Researcher: The target is the bacterial endoribonuclease YoeB: MSWKIILSKQAAKDAKKIASAGLKPKVQKLLGILQENPYQPPYEKLVGDLKDYYSRRINIQHRLVYQVLESERMIKILRMWSHYE

The starting nanobody is: QWQLVESGGGLVQAGGSLRLSCTASGRVPILLGVGWYRQTAGNEREWVAYILLDDRTKYADSVKGRFTISRDNAKNTVYLQMNSLKPEDTAVYYCAAINNGRGFSAKPGSYDSWGQGTPVTVSS

Predicted structure:
């Protein structure tokens, strides 16, 4: 049974930057893993007030940060782009 | 390397307002949460408010209804709007962030990085 992926407003903006950086295939692979099983290792699960947050590396710079919404069987992507100034 | 820098502190009369800014610059990781703390001499840092990556906010009881935390992602900046200021709000205000997999709470020990502080004085 698959999980539905939704993106936050900011994650949608991040996705444009990911595509421009040539990282779309890496992110699409990660999303495919999440749709099949969001608990398939490796991933980082956060604790405390962030206990519903998960992350996975895209590359050395960026990571996919997301929430798993069990009751809706949905995965909400929060961010995928790290800022550089 | 990256850093947090607070600004906007100063001297204000009771009943007045200030807006503090916390700007992240450099090779900034994804910040999972950003909080504001304050400290008076001889005391531990007191938590004021935090904002999480999904925009959930939480406030200390002493500031609820008077302070508002917000974020501008385009500027890598978190704001603390402080209204109806009282002399007991006088303190050095620090922002702090968590960017790793460790737990996040209202306690100071959960943050990975801190700014230098910006002093706020509220006169009667």
């Amino acid at each position: 049974m698959s999980w539905k992926i939704i993106l936050s407003k900011q994650a949608a903006k991040d996705a444009k930057k990911i595509a421009s950086a040539g990282l779309k295939p890496k992110v699409q692979k990660l999303l495919g893993i999440l749709q099949e099983n969001p608990y398939q290792p490796p991933y980082e699960k956060l604790v405390g007030d962030l206990k519903d947050y998960y992350s996975r590396r895209i590359n050395i710079q960026h990571r996919l940060v997301y929430q798993v919404l069990e009751s809706e069987r949905m995965i909400k992507i929060l961010r995928m782009w790290s800022h550089y100034e | 390397q990256w850093q947090l820098v607070e600004s906007g502190g100063g001297l204000v009369q009771a009943g007045g307002s200030l807006r503090l800014s916390c700007t992240a610059s450099g090779r900034v990781p994804i910040l999972l949460g950003v909080g504001w703390y304050r400290q008076t001499a001889g005391n531990e840092r007191e938590w004021v408010a935090y904002i999480l990556l999904d925009d959930r906010t939480k406030y200390a009881d002493s500031v609820k209804g008077r302070f508002t935390i917000s974020r501008d992602n385009a500027k890598n900046t978190v704001y603390l709007q402080m209204n109806s200021l009282k002399p007991e709000d006088t303190a050095v205000y620090y922002c702090a962030a968590i960017n790793n997999g460790r737990g996040f709470s209202a306690k100071p020990g959960s943050y990975d990085s801190w700014g230098q502080g910006t002093p706020v004085t509220v006169s009667s």

Modeller: Every structure and outcome here is a computed prediction, with no laboratory measurement behind it.

Researcher: With the start as our template, and each chain numbered sequentially, does binding rise after the nanobody substitutions I30Y and D54W?

Modeller: No, predicted binding falls. In the template, I30 in CDR1 rests against target R63, V65, R79 and W81, while D54 in CDR2 hydrogen-bonds to target Y53 and Q67. Aromatic rings may crowd these sites, but the design has no reliable pose, and the two effects can't be separated.

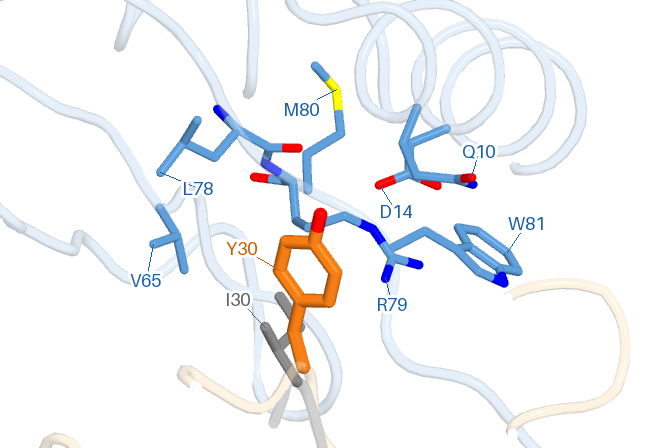
I30Y is overlaid on the template's pose near target V65, R79 and W81, with the old side chain gray, the new one orange and target residues blue. The close-ups each come from a single predicted structure, whose polar contacts are dashed; the description keeps to bonds found in a majority of the models.

Researcher: What happens to binding with G26V and L53F?

Modeller: Predicted binding decreases. G26 in CDR1 has no lasting target contact, whereas L53 in CDR2 nestles among target Y53, V65, L78 and R79. The design can't be placed confidently. Phenylalanine may be too bulky, or losing glycine may restrict CDR1.

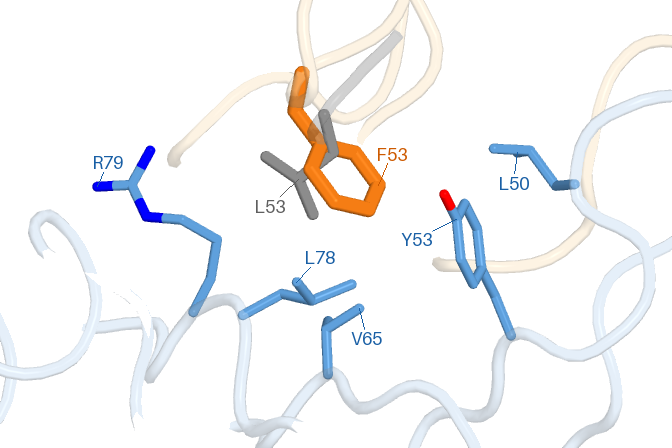
L53F is shown with target Y53, V65, L78 and R79.

Researcher: Is the L52H design better, worse or the same as the template?

Modeller: Worse, by prediction. L52 in CDR2 makes a hydrophobic contact with target L50. The more polar histidine plausibly suits that neighbour less, though there is no dependable pose to confirm it.

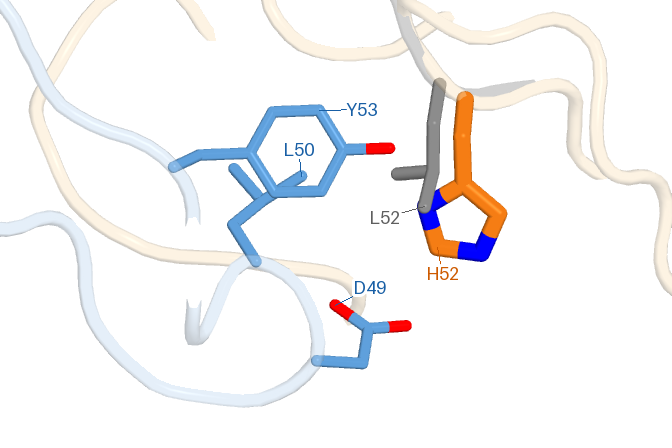
L52H is shown with target D49, L50 and Y53.

Researcher: Does F104I weaken or strengthen binding?

Modeller: Neither; modelled binding is steady. F104 in CDR3 pairs its backbone with those of target V47 and D49 and leans on target L50. Isoleucine loses the V47 bond, keeps the others and also packs against D49, so the ring appears dispensable. The template keeps F104.

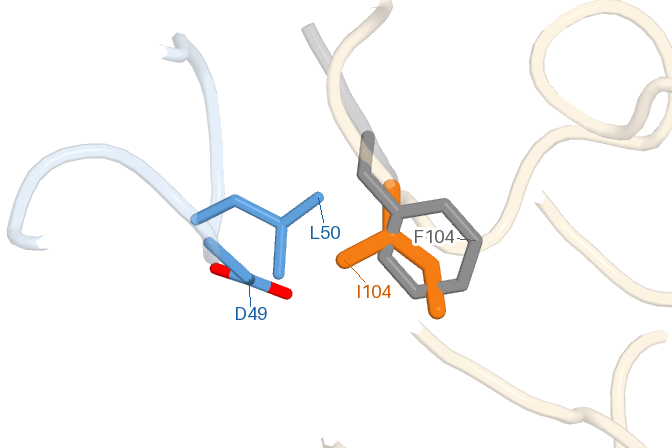
F104I is shown with target D49 and L50.

Researcher: What's the binding verdict on G103S?

Modeller: No real change is predicted. At this CDR3 position, glycine and serine both just graze target V47. Binder L32 loses its contact with target V65, at no evident cost. The substitution isn't kept.

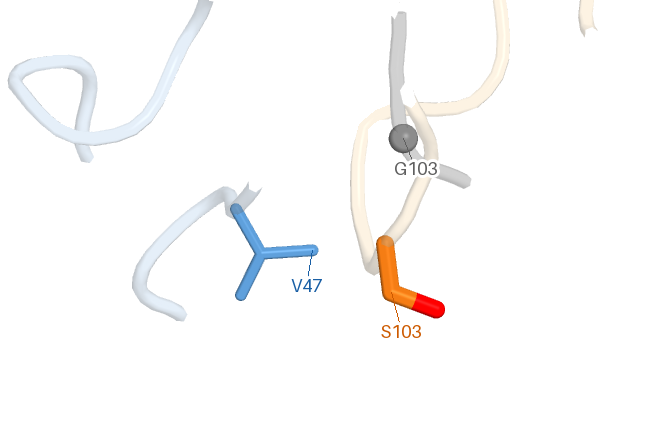
G103S is shown near target V47, with the old binder overlaid on the new pose.

Researcher: Does binding rise after D54S and G101K?

Modeller: No, it is predicted to fall, and no trustworthy pose emerges. Serine may be too short to reproduce binder D54's hydrogen bonds to target Y53 and Q67. G101 in CDR3 only brushes target E44 and L46, but lysine could disturb the loop's shape. Either substitution could be responsible.

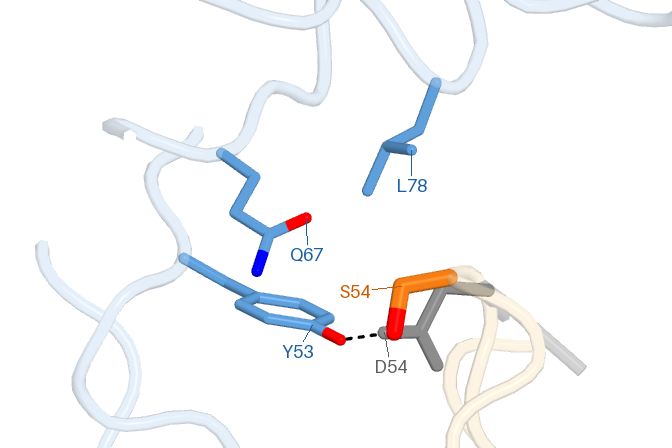
D54S is shown with target Y53, Q67 and L78.

Researcher: What happens with P29L and L52Y?

Modeller: Computed binding decreases, and the binder's placement is uncertain. P29 scarcely reaches target S82, but its rigid ring may shape CDR1. Tyrosine at binder position 52 may fit poorly against target L50, as histidine may, although this pair doesn't isolate that effect.

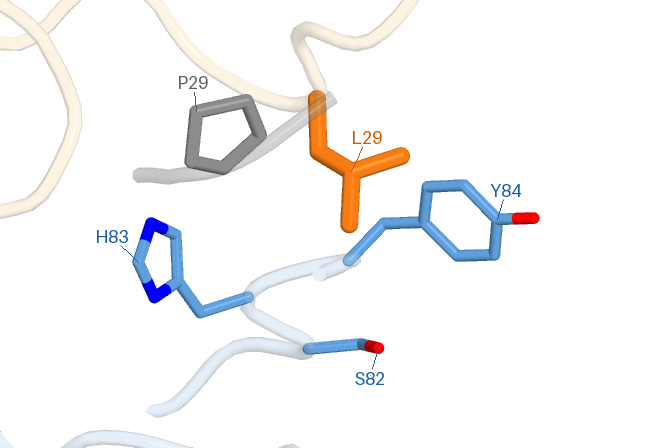
P29L is shown with target S82, H83 and Y84.

Researcher: Is L53W better, worse or the same as the template?

Modeller: Worse in the prediction, with no reliable pose. Binder L53 fits among target Y53, V65, L78 and R79, and its backbone hydrogen-bonds to that tyrosine. Tryptophan probably overfills the space, which agrees with the design containing L53F.

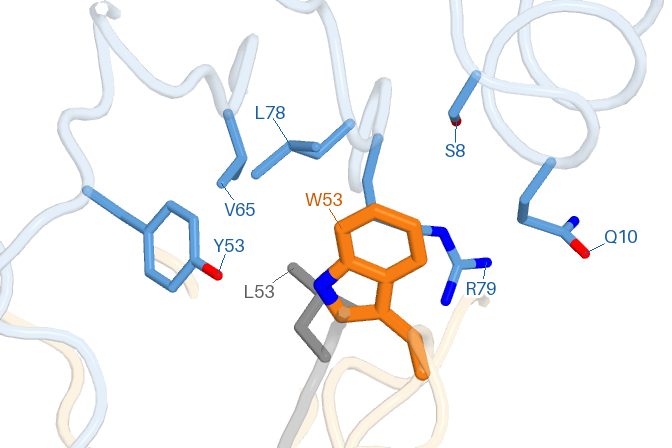
L53W is shown with target Q10, Y53, V65, L78 and R79.

Researcher: Do V28I and G103R together weaken or strengthen binding?

Modeller: Neither; predicted binding holds steady. CDR1 position 28 trades glancing contacts with target S82 and H83 for one with W81, and binder R103 settles against target V47. Nearby, binder N100 gains a hydrogen bond to target H83 and contact with E85, while binder R102 pairs backbones with target V47. Binder L32 loses target V65. The contacts don't explain why these additions bring no benefit, and the template is unchanged.

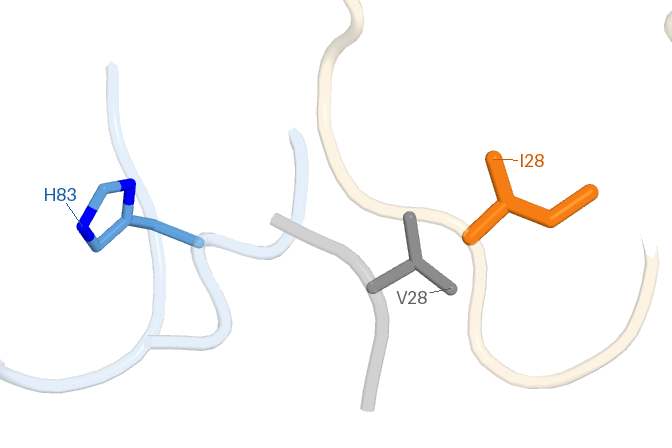
V28I is shown with target H83.

Researcher: What's the verdict on Y50H with D54W?

Modeller: Unfavorable: weaker predicted binding. Y50 in CDR2 touches and hydrogen-bonds to target D49, which the shorter histidine might not reach. D54W also removes the carboxylate facing target Y53 and Q67. The new contacts are unclear, as is each substitution's share of the loss.

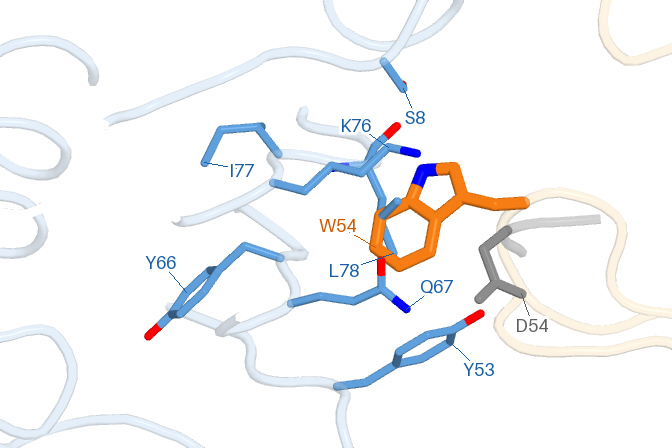
D54W is overlaid on the template's pose near target Y53, Q67, K76 and L78.

Researcher: Does binding rise after D54W alone?

Modeller: No, modelled binding falls, without a credible pose. Binder D54 lies near the like-charged target D52, yet its hydrogen bonds and compact fit against target Y53 and L78 apparently matter more than relieving that repulsion. D54W could thus account for both earlier losses that include it, leaving I30Y and Y50H unresolved.

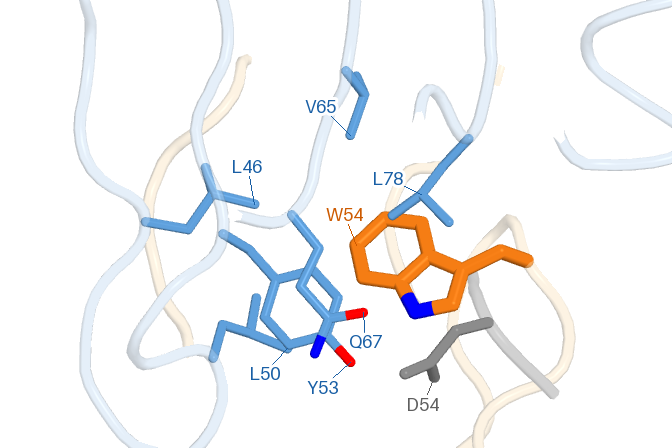
D54W is shown with target Y53, V65, Q67 and L78.

Researcher: What happens to binding with R27Y?

Modeller: It is predicted to stay put. Arginine and tyrosine at this CDR1 position both lie against target Y84, suggesting that a packing surface matters more here than a positive charge. R27 stays.

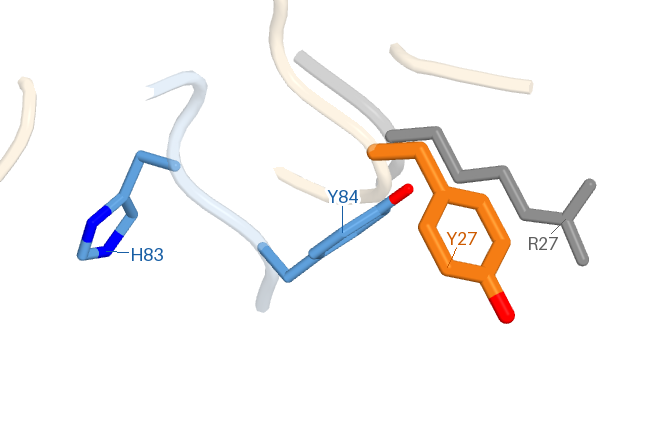
R27Y is shown with target H83 and Y84.

Researcher: Is L53I better, worse or the same?

Modeller: Better, by prediction, and it becomes the template. Isoleucine retains target V65 and R79 but gives up the contacts with target Y53 and L78. Binder R56 gains a hydrogen bond to the backbone of target D49. Meanwhile, binder L32 and Y50 stop packing against target L50 and D49, respectively, and binder D54 loses its backbone bond to target Y53. The branching of isoleucine may suit the site or loop better, but the contacts alone don't explain the gain.

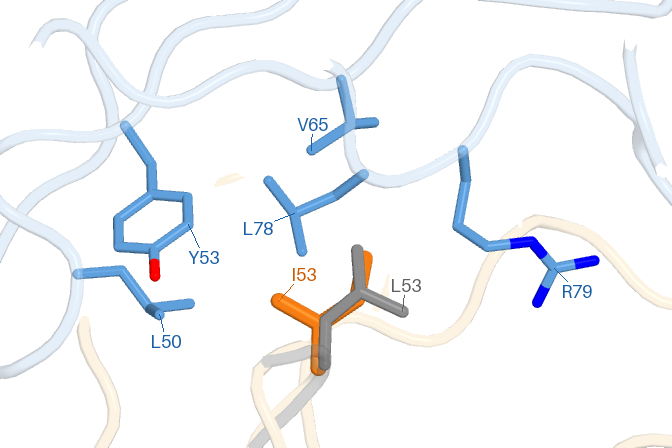
L53I is shown with target Y53, V65, L78 and R79.

Researcher: On that template, do V28T and S105L weaken or strengthen binding?

Modeller: They strengthen predicted binding, and both join the template. Binder V28 by now pairs backbones with target H83, and threonine preserves that bond. S105 in CDR3 has no stable contact, whereas leucine lies against target L50 and makes a backbone hydrogen bond to target D49.

Binder L32 and Y50 regain the packing they lost, and binder L52 shifts from target L50 to target Y53, while binder Y50 and R56 lose their hydrogen bonds to target D49. Covering the hydrophobic target L50 is a plausible source of the gain, though neither substitution appears alone.

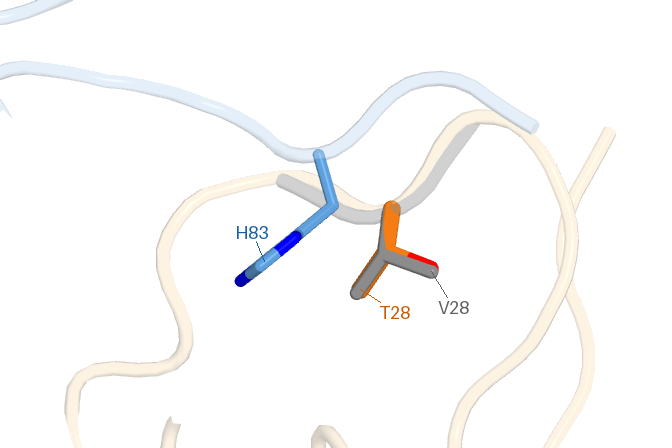
V28T is shown with target H83.

Researcher: What's the verdict on L105M?

Modeller: Unfavorable: weaker binding is expected, so L105 stays. Methionine keeps the backbone bond to target D49 but rests on that aspartate instead of target L50. Binder Y50 and L52 also lose their packing against target D49 and Y53, respectively. Branched leucine seems to cover the hydrophobic patch better than flexible methionine.

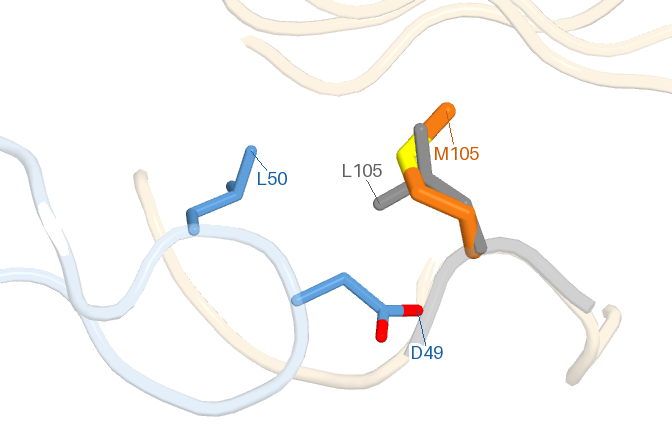
L105M is shown with target D49 and L50.

Researcher: Does binding rise after A106R?

Modeller: Yes, predicted binding rises, and the substitution is carried forward. At this CDR3 position, both alanine and arginine only skim target D49, and binder Y50 loses its packing there. A positive charge near an acidic loop could help at a distance, but no salt bridge appears, so the contacts leave the gain unexplained.

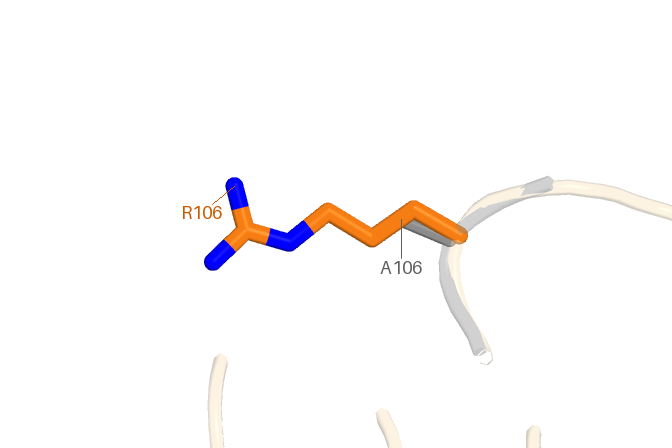
A106R is shown with no target residue close enough to be drawn.

Researcher: Which design is best overall?

Modeller: The one carrying V28T, L53I, S105L and A106R: QWQLVESGGGLVQAGGSLRLSCTASGRTPILLGVGWYRQTAGNEREWVAYILIDDRTKYADSVKGRFTISRDNAKNTVYLQMNSLKPEDTAVYYCAAINNGRGFLRKPGSYDSWGQGTPVTVSS

Its predicted binding is far better than the start's, with moderate confidence in the modelled interface.

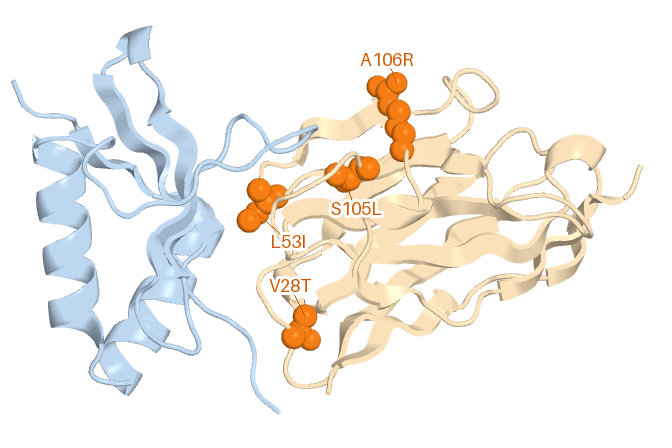
The whole final complex is shown with the target pale blue, the binder pale orange and the side chains that differ from the start as orange spheres.

Researcher: What does this target want from a binder?

Modeller: The predictions favor branched aliphatic side chains at the centre. In the best design, binder I30 and I53 share target V65 and R79, with I53 also meeting target Y53 and L78. Binder L32 and L105 cover target L50, and binder L52 rests on target Y53.

Around them, they favor polar partners: binder D54 hydrogen-bonds to target Y53 and Q67, and binder R56 forms a salt bridge with target D52. Arginine is also preferred to alanine at binder position 106. Backbone hydrogen bonds tie CDR1 to target H83 and E85, and CDR3 to target V47, D49 and R63. Binder positions 27, 103 and 104 tolerate the substitutions examined in the starting design.

The predictions argue against histidine at binder position 52, tryptophan at 53 or 54, and methionine at 105. Tyrosine at 52, phenylfalanine at 53 and serine at 54 are also suspect, though each appears only alongside another substitution.